Engineer: An aspartate on a helix, with leucines and a methionine close by, marks this site on a rhodanese domain-containing protein from Veronia. The binder is a nanobody, numbered sequentially.

Target: MLLTSNEIVEKAKVRIKEVDAQDFLLNMDKYVVIDVREKNELDDGYIDGSVHIPRGTLEMNILKLLSDTLKVTNIEHQPIMLYCRTGARSALSADALQGMGFKEVYSLAGGFKKWQELDYPTVSKK

Starting binder: QVQLVETGGGLVQTGGSLRLSCKASGRTSSILPVGWFRQAPGKERDFVAKIHWEIGLPTYADSVKGRFTISRDNASNMVYLLMNNLKPEDTAVYYCAAAAFRYVDGIGGLPEYYWGQGTQVTVSS

In silico complex, binder last:
Amino acid sequence: MLLTSNEIVEKAKVRIKEVDAQDFLLNMDKYVVIDVREKNELDDGYIDGSVHIPRGTLEMNILKLLSDTLKVTNIEHQPIMLYCRTGARSALSADALQGMGFKEVYSLAGGFKKWQELDYPTVSKK
Amino acid sequence: QVQLVETGGGLVQTGGSLRLSCKASGRTSSILPVGWFRQAPGKERDFVAKIHWEIGLPTYADSVKGRFTISRDNASNMVYLLMNNLKPEDTAVYYCAAAAFRYVDGIGGLPEYYWGQGTQVTVSS
Repeated sequence: MLLTSNEIVEKAKVRIKEVDAQDFLLNMDKYVVIDVREKNELDDGYIDGSVHIPRGTLEMNILKLLSDTLKVTNIEHQPIMLYCRTGARSALSADALQGMGFKEVYSLAGGFKKWQELDYPTVSKK
Repeated sequence: QVQLVETGGGLVQTGGSLRLSCKASGRTSSILPVGWFRQAPGKERDFVAKIHWEIGLPTYADSVKGRFTISRDNASNMVYLLMNNLKPEDTAVYYCAAAAFRYVDGIGGLPEYYWGQGTQVTVSS
């Protein structure tokens, strides 16, 4: 029997940790922040300091990012905040990274949409 | 990347007040915190207070709540620590500290803390 996308997202949310936008903002300095949206979605803005890795290539690129680019020393325990537009893709992403063995993986509840609704700061590529 | 310069330290009697100032220059981010730490002789550096540039939400160590007030002025990139009802145990070097992204090839990723040189506060009995 096939599951809907909503069903797999809700199953992932039971297994992963979500953080609301205010708690995330208060603790921003703890996280490597990853934007898993598609490239064209960044035209509407993004969270400063985030690293862009589209959902479809996340698992293949995350270790190289943390080890080679960011030089993180304790990768397994580095807090990672994942976000997308609404929190669906990032919940699935957090579930996938937990399956790889990451111990401190979080998804931004409500995604970039909620961040914008709260009028929190964004940056633009322009 | 970020430079921080503290002023306002000095000698003050128990019960007195001081205001510390910190000028931040360089690339800061409004979503990251800035604040104050202190180091007493023979002790490790302890958190005092922090505030976010954009939303202005302060956080204080329990030992200073009700006595110290952190504030910021975004137009001048200044952070202030108003210290009232000072006690001898507040004697320390006070450091301004700011989190900022260290961009590598345009990738921010992980913020780092930057520190000022410190300013001495001495509270006499």

Analyst: That aspartate is the target's D29. Structures and outcomes here are all computed, so experiments might disagree. Replacements are always in the binder, and each round is compared with the incumbent, the best design so far.

Engineer: In CDR1, I31 rests against target L25, M28, D48 and P121. In CDR3, G109 makes a backbone hydrogen bond with target G49. Suppose I31→F and G109→I are present. Is the binder poorer?

Analyst: Yes, predicted binding is far poorer, and no reliable pose emerges. Either larger side chain might crowd the interface.

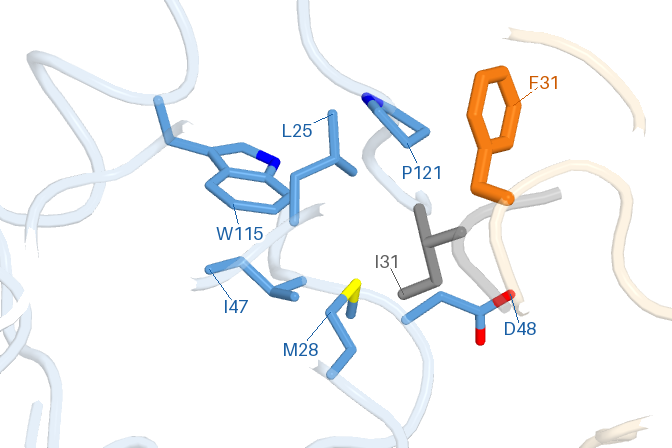
I31→F near target L25, M28, D48 and P121, with the old side chain gray, the new one orange and target residues blue. Dashes in these pictures mark polar contacts in a single prediction; the text goes by what most predictions agree on, which may be fewer bonds.

Engineer: Neighboring L32 lies against target M28 and D29. Would I31→T with L32→R disrupt binding?

Analyst: Yes, severely in the prediction, leaving the placement uncertain. Two polar replacements plausibly spoil the hydrophobic cover over target M28.

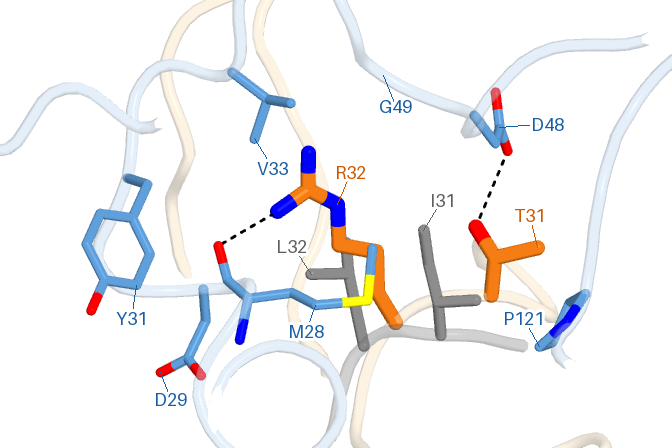
I31→T and L32→R near target M28, D29 and D48.

Engineer: E54 in CDR2 grazes target P121, and P111 in CDR3 meets target D29. Do E54→R and P111→A strengthen the hold?

Analyst: No, modelled binding gets much weaker, with no dependable pose. Charge reversal or lost proline rigidity could be responsible.

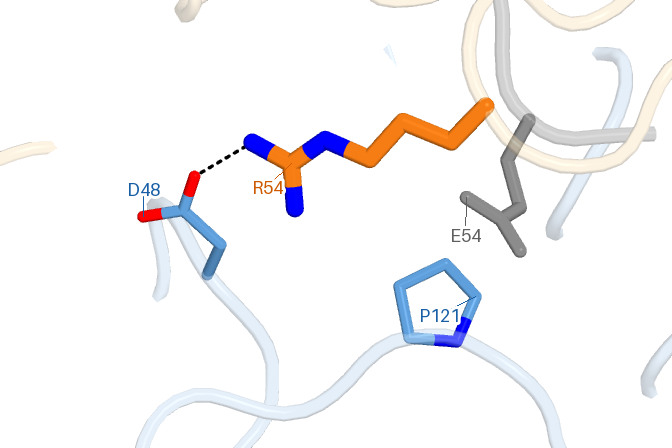
E54→R near target D48 and P121.

Engineer: Next to G109 and its backbone bond, L110 touches target V32. Suppose we have G109→Y and L110→A. Is that a poorer binder?

Analyst: Yes, it is predicted to be poorer. The tyrosine reaches target V51, L65, T69 and L70, but the alanine has no stable contact and binder I107 loses target V51. The new packing apparently cannot repay the losses.

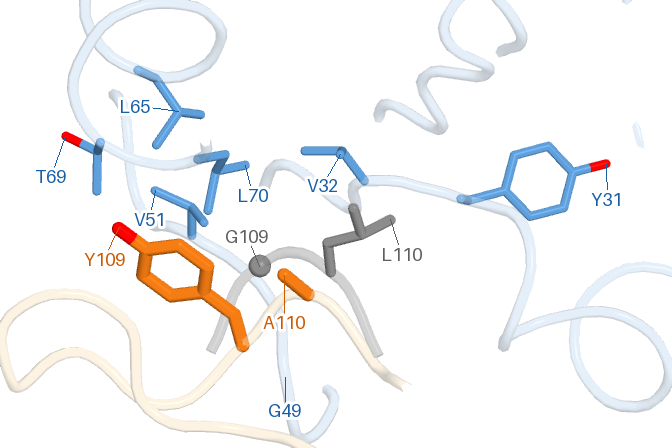
G109→Y and L110→A near target V32, V51, L65, T69 and L70.

Engineer: L57 in CDR2 leans on target L26, while G108 in CDR3 brushes target G49 and L70. Would L57→G with G108→S disrupt binding?

Analyst: Yes, computed binding falls sharply and no clear pose remains. Removing the leucine sacrifices hydrophobic surface, and serine may restrict the CDR3 turn.

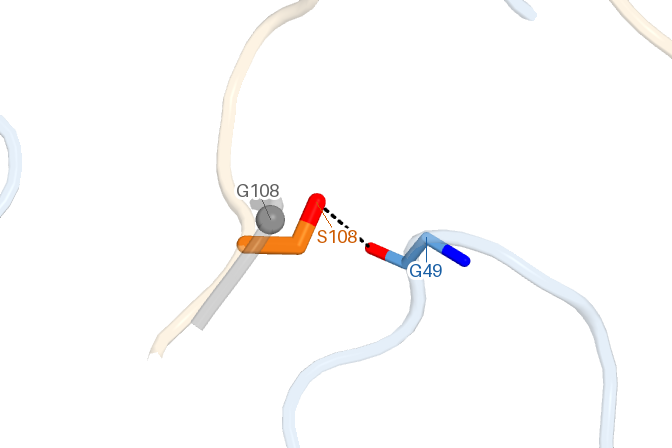
G108→S beside target G49.

Engineer: I55 in CDR2 sits on target L25, beside E54 at the edge of target P121. Do I55→V and E54→R strengthen binding?

Analyst: No, it is expected to be far weaker, with the pose unresolved. Both variants carrying E54→R fare badly, though neither isolates it.

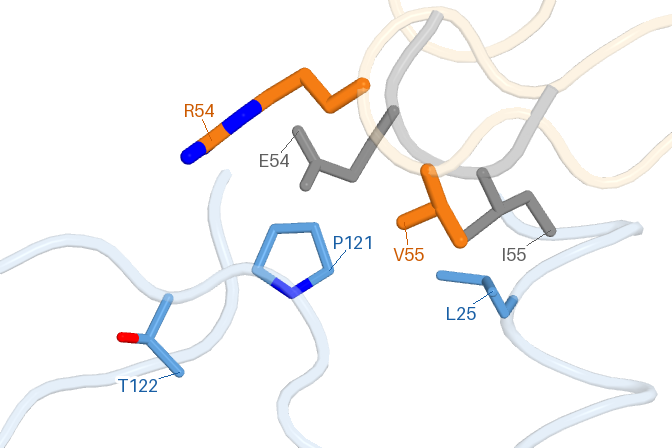
I55→V and E54→R near target L25, P121 and T122.

Engineer: Back to I31, on target L25, M28, D48 and P121, and P111, on target D29. With I31→F and P111→I, is the binder poorer?

Analyst: Yes, poorer in the model, and the pose shifts. The phenylalanine keeps only target L25 and P121, while the isoleucine touches M28 and D29. Binder S29 loses its hydrogen bond to target D48, and binder H52 switches from the backbone of target L25 to that of L26. The added bulk may be displacing the loops.

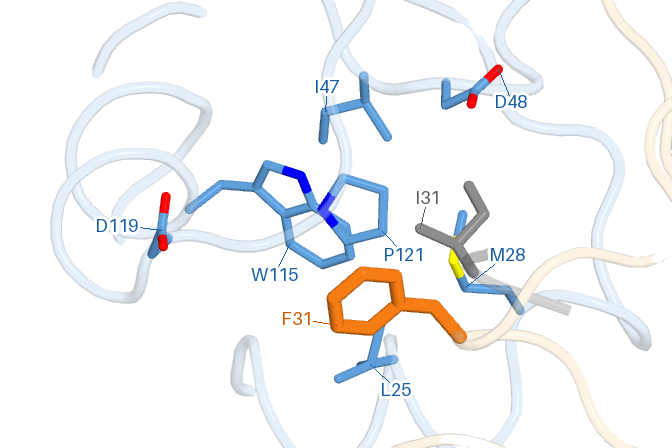
I31→F near target L25, M28, D48 and P121.

Engineer: S30 in CDR1 skims target P121, and I107 in CDR3 covers target V51. Would S30→G with I107→A disrupt binding?

Analyst: Yes, the predicted loss is large, with no trustworthy placement. Alanine probably falls short of that strand, and glycine may loosen CDR1.

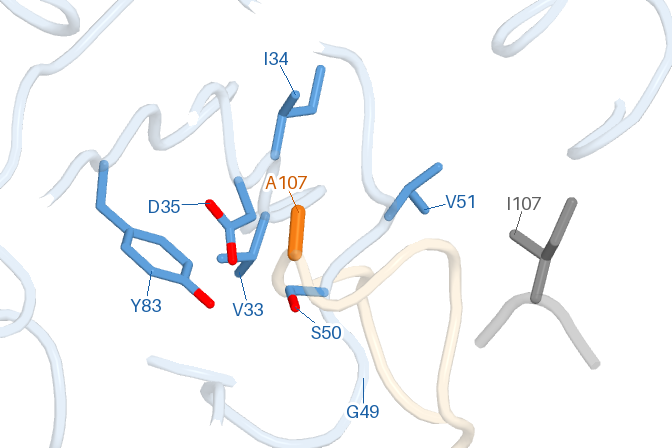
I107→A near target G49, S50 and V51, with the variant overlaid on the incumbent's pose.

Engineer: Take L57 on target L26 again, and G108 near target G49 and L70. Do L57→M and G108→I strengthen the hold?

Analyst: No, modelled binding is far weaker and the pose uncertain. Methionine is a mild substitute, so suspicion falls on the branched replacement for glycine, without proof.

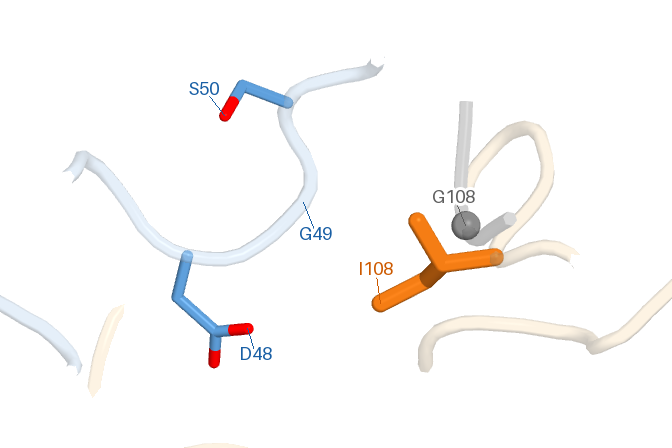
G108→I near target D48, G49 and S50.

Engineer: Suppose I55→T, at the contact with target L25, joins G109→Q, at the backbone bond to target G49. Is the binder poorer?

Analyst: Yes, far poorer by prediction, without a settled pose. Threonine is a worse match for leucine, and glutamine may hinder the close approach of the two backbones.

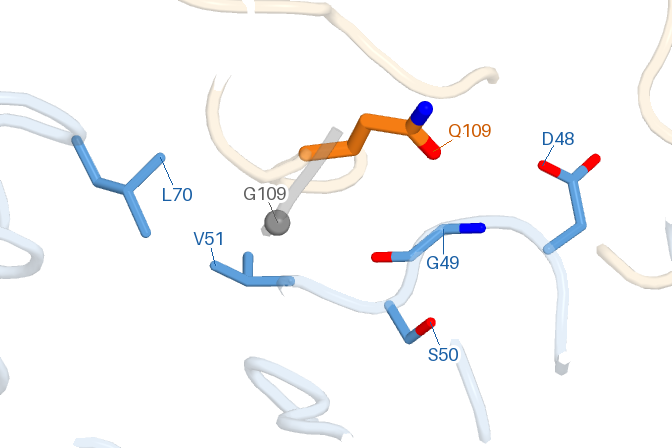
G109→Q near target G49, V51 and L70.

Engineer: P111 and Y113 in CDR3 both touch target D29, and the tyrosine also hydrogen-bonds to it. Would P111→L with Y113→W disrupt binding?

Analyst: Yes, computed binding declines. Both still touch D29, but the hydrogen bond disappears and binder L32 loses target M28 and D29. New CDR3 contacts with target T69 and L70 do not compensate, suggesting the tyrosine hydroxyl is useful.

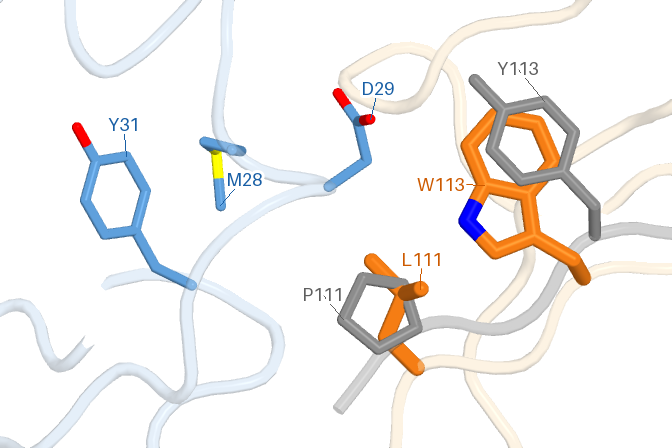
P111→L and Y113→W near target M28, D29 and Y31.

Engineer: I107 lies on target V51, with G108 just reaching target G49 and L70. Do I107→Y and G108→V strengthen binding?

Analyst: No, expected binding drops steeply, and no convincing pose appears. This turn may lack room for the extra bulk.

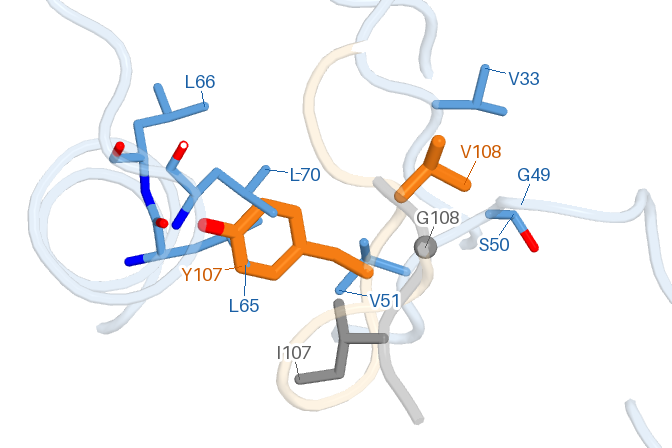
I107→Y and G108→V near target G49, V51 and L70, with the variant overlaid on the incumbent's pose.

Engineer: K50 in CDR2 hardly reaches target L26, while I31 nestles among target L25, M28, D48 and P121. With I31→M and K50→F, is the binder poorer?

Analyst: Yes, much poorer in the prediction. With no reliable pose, the contacts cannot explain why.

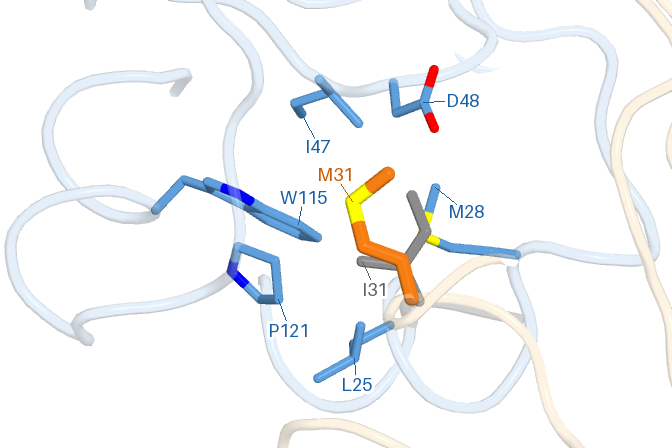
I31→M near target L25, M28, D48 and P121.

Engineer: I55 touches target L25, and Y113 hydrogen-bonds to target D29. Would I55→F with Y113→K disrupt binding?

Analyst: Yes, modelled binding weakens. The phenylalanine adds target Y120 and P121, but the lysine only grazes D29, and binder S29 and I31 lose target D48. Opposite charge alone seems a poor substitute for a well-placed tyrosine.

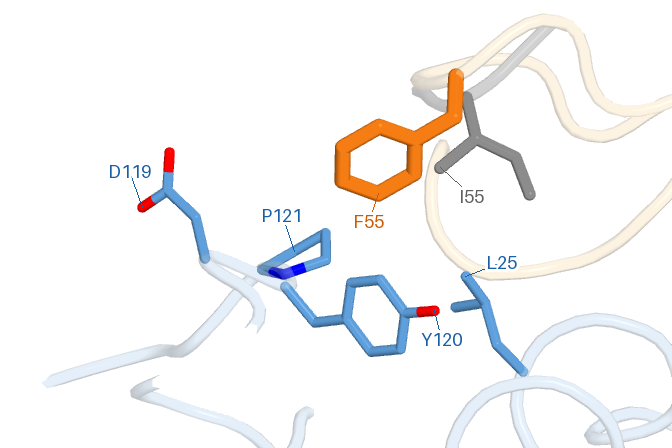
I55→F near target L25, Y120 and P121.

Engineer: In CDR3, V104 only brushes target T69, and L110 contacts target V32. Do V104→I and L110→V strengthen the hold?

Analyst: Yes, predicted binding strengthens, and this becomes the incumbent. I104 settles against target T69, while V110 keeps target V32 and adds L70. Binder R102 gains a hydrogen bond to the L70 backbone, and binder P111 meets target Y31. Lengthening one aliphatic side chain while shortening another probably improves the fit against this helix.

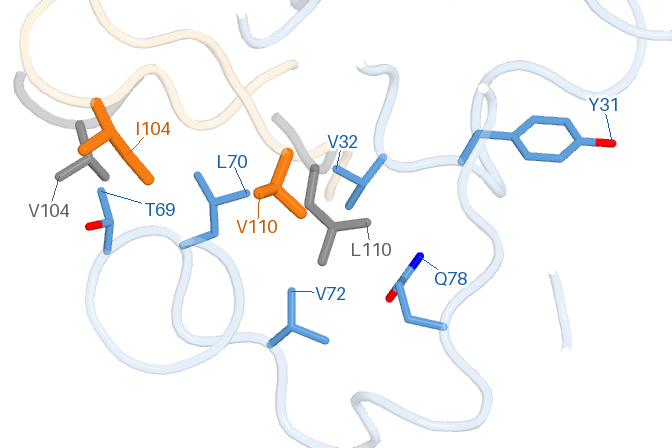
V104→I and L110→V near target V32, T69 and L70.

Engineer: P33 in CDR1 rests on target D29, and F101 in CDR3 on target D48 and G49. Suppose the new incumbent takes P33→N and F101→L. Is it poorer?

Analyst: No, it is predicted to be better, and both replacements carry forward. N33 hydrogen-bonds to target D29, while L101 retains D48 and G49. Binder K50 gains a bond to target N27, although binder S29 and I31 lose target D48. An amide donor plausibly suits the carboxylate better than proline, but the pair shares the credit.

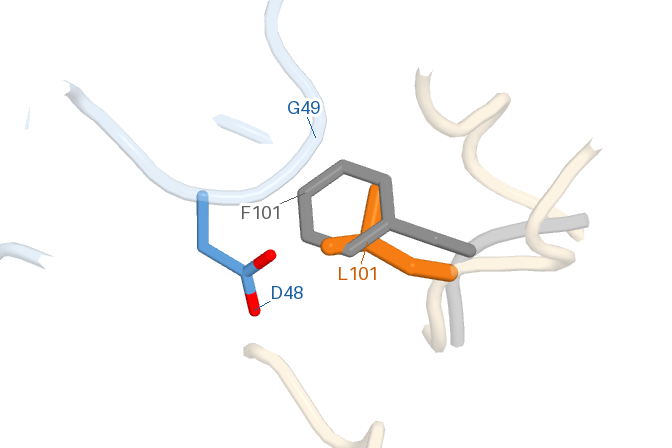
F101→L beside target D48 and G49.

Engineer: Y103 in CDR3 touches and hydrogen-bonds to target D48, while G108 now skims target G49, S50 and V51. Would Y103→F with G108→P disrupt binding?

Analyst: Yes, computed binding is far weaker. Proline presses against those same residues, but the phenylalanine makes no lasting contact. Binder G109 loses its backbone bond to target G49, and V110 loses target L70. The missing hydroxyl and a stiffened turn may both contribute.

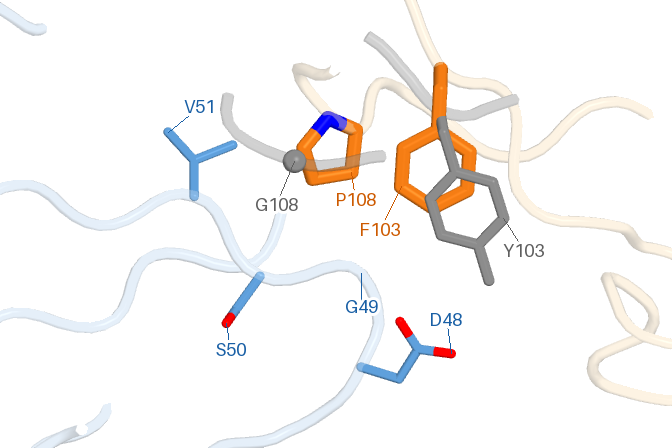
Y103→F and G108→P near target D48, G49, S50 and V51.

Engineer: Which design is best overall?

Analyst: The one carrying P33→N, F101→L, V104→I and L110→V. Its predicted binding is far better than the start's, and its interface is modelled with confidence.

Final binder: QVQLVETGGGLVQTGGSLRLSCKASGRTSSILNVGWFRQAPGKERDFVAKIHWEIGLPTYADSVKGRFTISRDNASNMVYLLMNNLKPEDTAVYYCAAAALRYIDGIGGVPEYYWGQGTQVTVSS

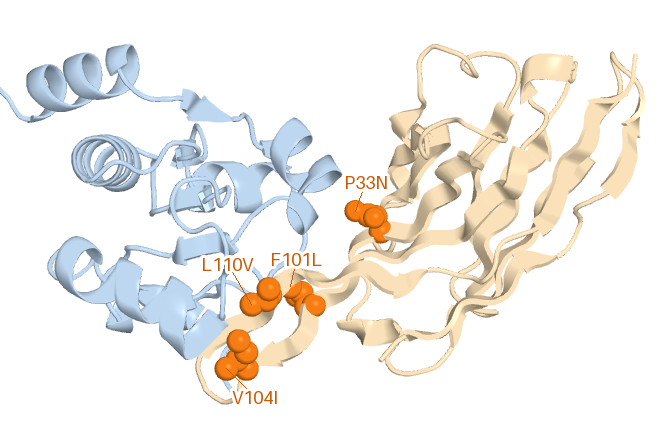
The whole final complex, with the target pale blue, the binder pale orange and side chains that differ from the start as orange spheres.

Engineer: What does this target want from a binder?

Analyst: The predictions favor hydrogen-bond donors at its aspartates: binder N33 and Y113 for target D29, and binder Y103 for target D48. Binder K50 adds bonds to target N27 and the L26 backbone.

Around these, they favor moderately sized aliphatic side chains. Binder L32 covers target M28, I55 and L57 cover target L25 and L26, and L101 lies on the target's D48 and G49. Binder I104, I107 and V110 share the target patch formed by V51, T69 and L70.

They also favor keeping binder G108 and G109, where the backbone bonds to target G49. Every variant replacing either glycine fares worse, as does every one replacing binder I31, I55 or P111, removing those tyrosine hydroxyls, or carrying E54→R. Bulk added just to gain contacts is best avoided. Since all replacements come in pairs, each preference for a single position remains an inference.